A minibinder against Xaviernesmea phosphohistidine phosphatase

The starting design was a helical minibinder of 67 residues that laid its first and fourth helices against a phosphohistidine phosphatase from Xaviernesmea. Every structure and outcome here was computed, with binding judged from modelled interfaces rather than measured.

Target, possibly one domain of the protein: MTPDPAPEFRLFLLRHARAAQAKPGLRDVDRTLDPVGEGDATHLALRLSGLGLIPEMVLCSPARRCRQTVMALQGVAGDTMPVQVVDALYSGGAEVYLHAALAQNCGSVLICGHNPVIDELLRALVGEDLPAGLYDQGYPPAGLAVIDFDRPPGAGVTGRLAHWIDPHQ

Starting design: RSRFLGDSPQARERRERFADYLRNMARKRPEREREIASSLGFRSIEEIIASGDDRALFRAFRAALLP

Predicted complex (target, then binder):
Amino acid sequence: MTPDPAPEFRLFLLRHARAAQAKPGLRDVDRTLDPVGEGDATHLALRLSGLGLIPEMVLCSPARRCRQTVMALQGVAGDTMPVQVVDALYSGGAEVYLHAALAQNCGSVLICGHNPVIDELLRALVGEDLPAGLYDQGYPPAGLAVIDFDRPPGAGVTGRLAHWIDPHQ
Amino acid sequence: RSRFLGDSPQARERRERFADYLRNMARKRPEREREIASSLGFRSIEEIIASGDDRALFRAFRAALLP
């Protein structure tokens, strides 16, 4: 069987891996991954590498837990994978995420950010074709969706869920 | 099957967040509200929310969000 042709656009949606609990005096933006989250981020990175799923550009929330998650990916994919920290991803809604990804003018983008925004965006982009039961407790930490598009996302355009990776499964 | 968006506490929260997003959009852009609601067979976003029609709510959310 020959491989499927490359999609016109590919979007990776990634929720940061599991973070340590809040502590008095520690800003939320500075919360780090806990040991489970560090392991999950590594497993995710190895899975992406094994599948040859390397984005052309990574957009990352400034939250330390997001930066650590992306660093794990970069550690396996190599330091030539571009990463941009986009401040607006920390508190922005799904439209902010989508606009940032579409502004990159490249064939594939990964966004590492937060719930509920990652969950909302996956549902909106795949629409009614999103498989039931992908997850039961909300979008899991370190969960990654890969969505393929024949045209840039927009009104009347439905993405196809090409891969779903939950490193706890 | 149950409701399109589900019946869990997470699904209830999601419905509320979609509704809040749509109310904010409708307040800021009444012409866009009319376009979206009309396309789904309703007179307003508030009518969609009141109907309890999960598919219409979700479709309205997608239409409002996607460029």

From binder helix 1, R14 and R17 made salt bridges to target D119 and E120, respectively, and Q10 rested against target Q137. From helix 4, R55 and R59 paired with target E128, which the binder's loop residue F4 also touched. Binder F58, F61 and R62 lay along the target from E120 to E128, where a helix gives way to a loop. At the binder's C-terminal end, L65 met target A94 and E95, while L66 and P67 reached the target loop around G154.

1. Changing F to L at position 4 made predicted affinity fall sharply. The binder's phenylalanine had lain against target E128, and with leucine the complex could not be modelled with confidence. Leucine is still hydrophobic, so the size or flat face of the ring may have been what mattered. The starting sequence remained the working design.

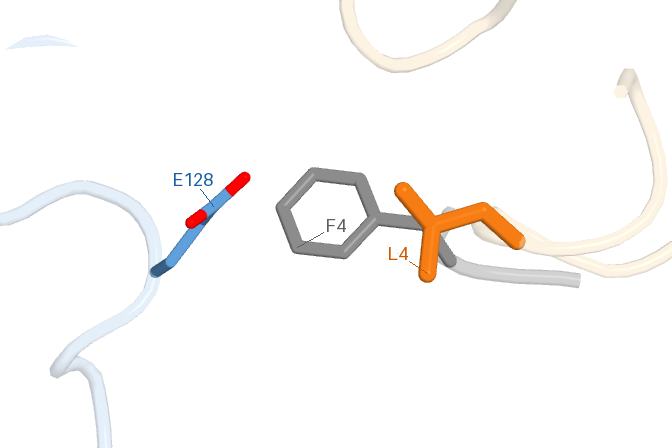
F to L at position 4 beside target E128, with the old side chain in gray, the new one in orange and the target in blue. Each close-up shows one of several predicted models, with close polar atoms joined by dashes; the text counts only contacts that most of the models share.

2. The mutant with F to R at position 18 was predicted to bind far worse and was dropped. F18, in binder helix 1, had only grazed target E120. An arginine might have paired with that glutamate, but no reliable binding mode emerged. So slight a contact hardly explains the loss; perhaps the ring supported the binder's own fold.

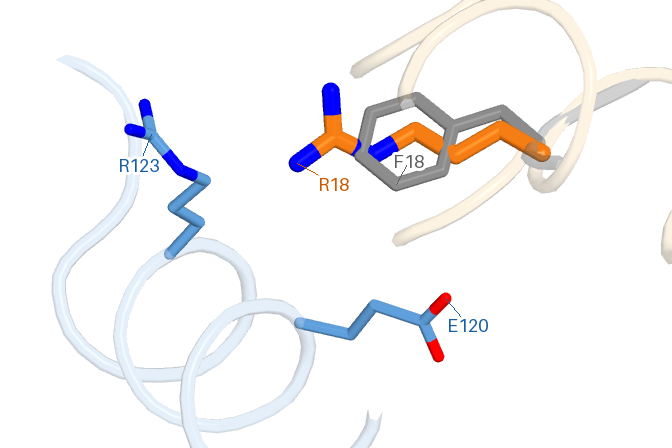
F to R at position 18, laid onto the earlier design's pose, with target E120 and R123.

3. With R to Q at position 14, predicted affinity fell. This helix 1 arginine had formed a salt bridge with target D119 while leaning on the like-charged target R123. Neutral glutamine removed both the attraction and the possible repulsion, and the binder's placement became uncertain. The bridge was apparently worth more than the repulsion cost, and R14 stayed.

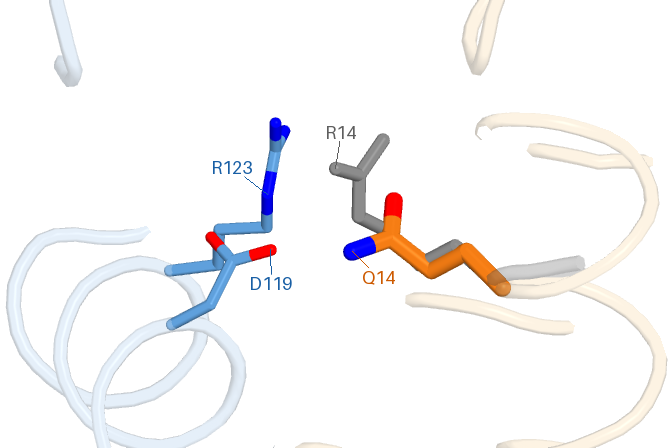
R to Q at position 14, with target D119 and R123.

4. Substituting F to P at position 4 lowered predicted affinity greatly, leaving the working design unchanged. There was no trustworthy model of how the altered loop met target E128. Proline restricts the backbone, but since leucine had also fared badly, loss of the aromatic ring was the simpler explanation for both.

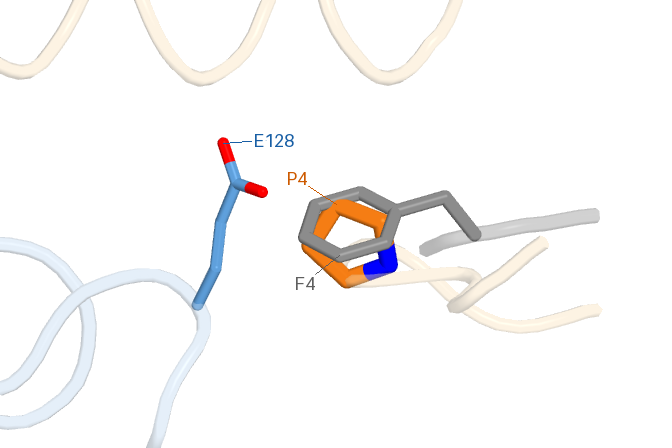
F to P at position 4, superimposed on the earlier design's pose, near target E128.

5. Predicted affinity rose with Q to I at position 10, and this mutant became the working design. In binder helix 1, both the old and new side chains rested against target Q137. With the partner unchanged, the gain may have come from a closer fit of isoleucine against the nonpolar part of that glutamine.

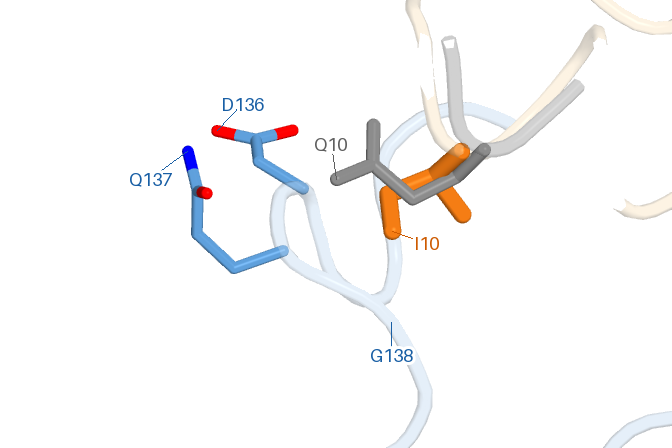
Q to I at position 10, with target D136, Q137 and G138.

6. The mutant carrying R to M at position 29 was predicted to bind better, so M29 joined I10 in the working design. The position lay in a binder loop, and neither residue kept any consistent contact with the target. The contacts did not explain the gain, though an indirect effect on the binder's shape or charge was possible.

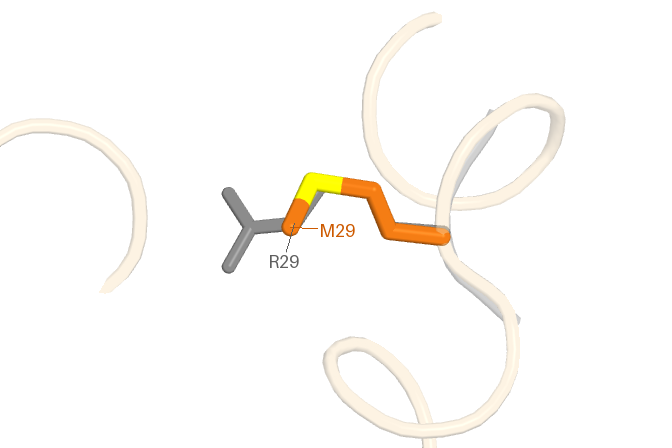
R to M at position 29, with no target residue near enough to be drawn.

7. Changing R to I at position 17 caused a large fall in predicted affinity, and the arginine was retained. From helix 1, it had touched target P116 and formed a salt bridge with target E120. The mutant could not be placed reliably. Isoleucine has neither the reach nor the charge for that bridge, which probably contributed.

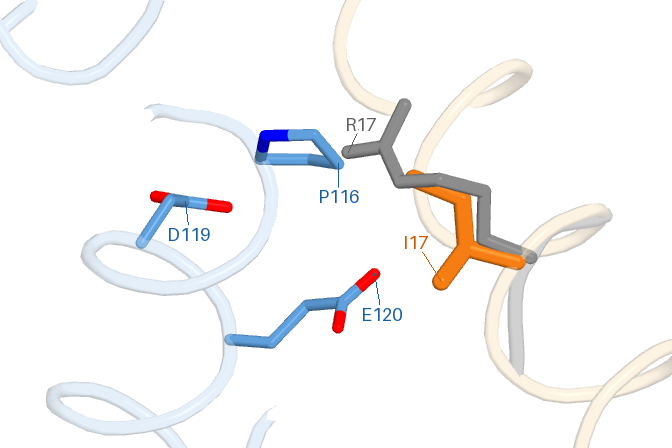
R to I at position 17, laid onto the earlier design's pose, with target P116, D119 and E120.

8. After I to T at position 10, the binder was predicted to bind much worse, so I10 stayed. Isoleucine had sat against target Q137, whereas threonine gave no dependable arrangement. Polarity alone seemed an incomplete explanation, because the original glutamine had made that contact too. Threonine may simply have been too short to cover the same surface.

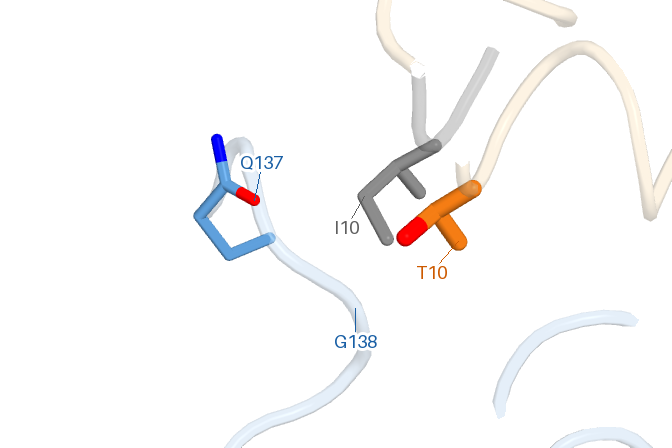
I to T at position 10, with target Q137 and G138.

9. Predicted affinity fell steeply with R to K at position 59, and the mutant was set aside. The helix 4 arginine had made a salt bridge with target E128, but lysine only brushed that residue. Since the positive charge was preserved, the pairing seemed to depend on arginine's longer reach or the hydrogen-bonding geometry of its guanidinium group.

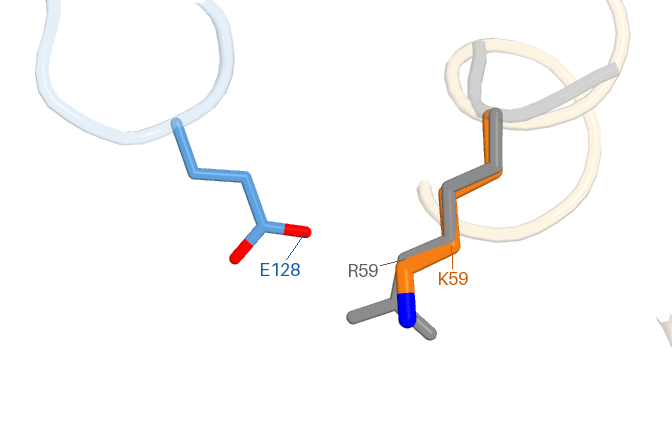
R to K at position 59, with target E128.

10. The substitution R to N at position 62 gave far worse predicted binding and was not kept. Binder R62, in helix 4, had hydrogen-bonded to the backbone of target A124 and lain against A124 and G127. Exposed carbonyls at the end of a helix suit a positively charged donor. Asparagine, short and neutral, probably could not serve that role, although the mutant's model was too uncertain to show this.

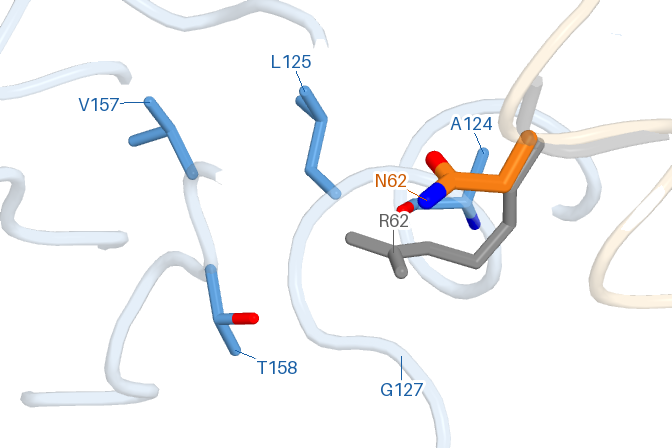
R to N at position 62, superimposed on the earlier design's pose, with target A124, L125, G127, V157 and T158.

11. With F to L at position 18, the binder was predicted to bind far worse, and F18 remained. Leucine actually made fuller contact with target E120, and binder L66 picked up target P153. However, binder F58 lost its contact with target E128, and R62 lost target G127. Together with the arginine mutant at this position, that suggested the ring helped set how the binder presented helix 4.

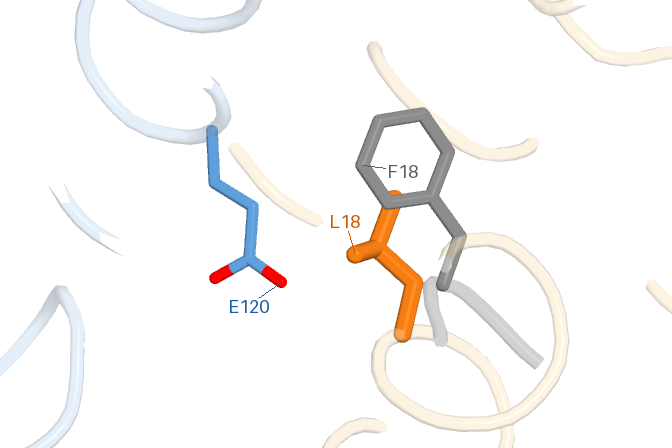
F to L at position 18, with target E120.

12. Changing F to Y at position 58 reduced predicted affinity greatly, so the working design kept phenylalanine. That helix 4 ring had nestled against target R123, G127 and E128, while tyrosine yielded no convincing complex. The only addition was a hydroxyl, which may have lacked room or a hydrogen-bonding partner so near the target's backbone.

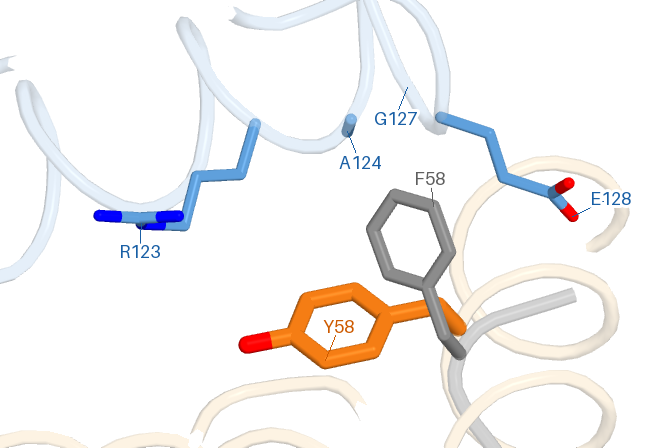
F to Y at position 58, with target R123, A124, G127 and E128.

13. The mutant with F to W at position 61 was predicted to bind better, and W61 was carried forward with I10 and M29. Like phenylalanine, tryptophan reached from helix 4 to target E120 and A124. Its larger ring may have covered that patch more fully, since alanine leaves room for a bulky neighbor. Binder R62 lost its contact with target G127, which was evidently dispensable here.

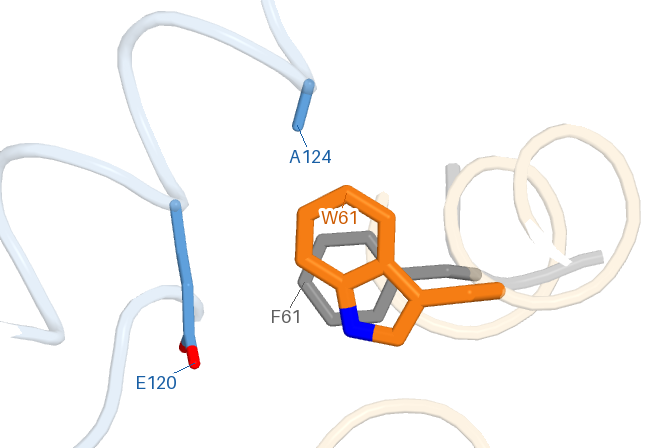
F to W at position 61, with target E120 and A124.

14. Made in the design that now carried W61, R to I at position 17 again lowered predicted affinity sharply and was discarded. Isoleucine still touched target E120, but the salt bridge and the contact with target P116 were gone. Binder I10 also came away from target Q137, while R62 gained a hydrogen bond to the backbone of target A155. That bond apparently could not offset the losses along helix 1.

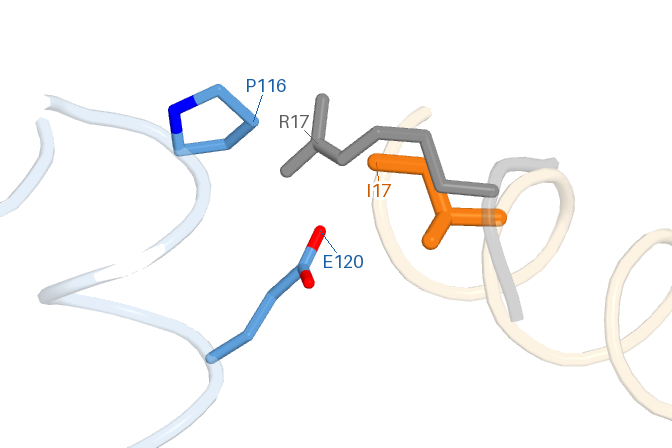
R to I at position 17, with target P116 and E120.

15. A large drop in predicted affinity followed L to K at position 66, leaving the working design as it was. Leucine, in the binder's C-terminal loop, had rested against target G154, and with lysine the binding mode was unresolved. A charged side chain may have been poorly suited to a spot that accommodated a hydrophobic one.

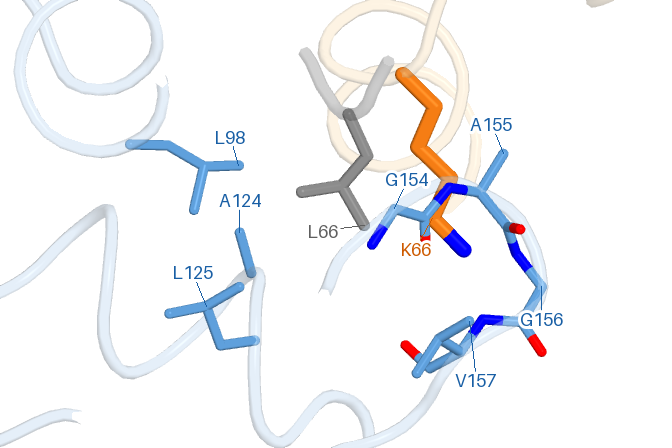
L to K at position 66, laid onto the earlier design's pose, with target L98, A124, L125 and G154 through V157.

16. With L to A at position 66, the mutant was predicted to bind much worse, and leucine was kept. No secure model showed whether the contact with target G154 survived. Alanine adds no charge, so charge alone could not explain both results at this position. More likely, both substitutions removed hydrophobic bulk that helped seat the binder's tail.

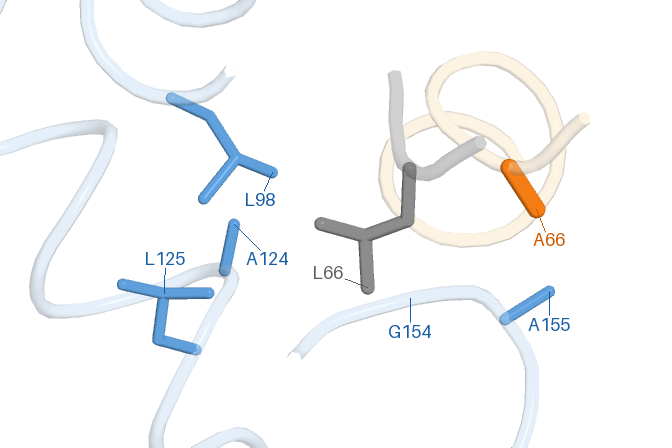
L to A at position 66, superimposed on the earlier design's pose, with target L98, A124, L125, G154 and A155.

The best design overall combined Q to I at position 10, R to M at position 29 and F to W at position 61. It was predicted to bind far better than the start, and its interface was modelled with confidence. The original salt bridges persisted, binder F18 lay against target E120, and binder R62 hydrogen-bonded to the backbones of target A124 and V157.

Final design: RSRFLGDSPIARERRERFADYLRNMARKMPEREREIASSLGFRSIEEIIASGDDRALFRAWRAALLP

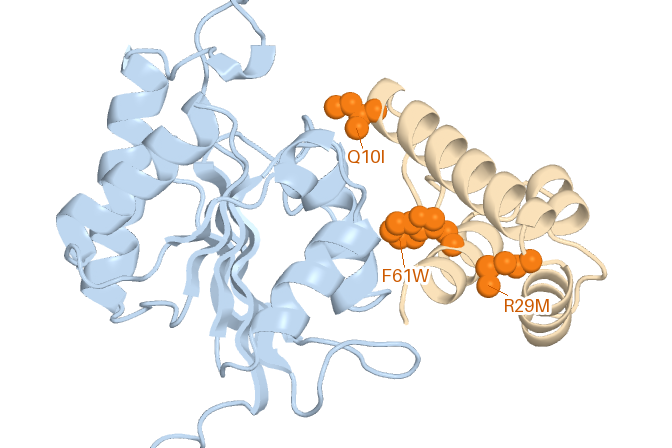
The whole final complex, with the target in pale blue, the binder in pale orange and the side chains that differ from the start as orange spheres.

Against this target, the predictions favored a binder that met the acidic residues with arginines: R14 for target D119, R17 for E120 and R59 for E128, along with R62 for the target backbone at A124. Around these they favored aromatic side chains on the binder, with phenylalanine at positions 4, 18 and 58 and tryptophan at 61. Sizeable aliphatic residues suited the two ends of the site, with isoleucine at 10 against target Q137 and leucine at 66 against target G154. Methionine at 29 was favored without a steady contact. Binder R55, L65 and P67 also belonged to the interface, but their preferences were never tested.

The predictions disfavored neutral replacements for the arginines at 14, 17 and 62, loss of the rings at 4 and 18, a short polar residue at 10, and a small or charged one at 66. Even lysine at 59 and tyrosine at 58 cost a great deal of predicted affinity, so chemical resemblance was no guarantee that a substitution would be tolerated.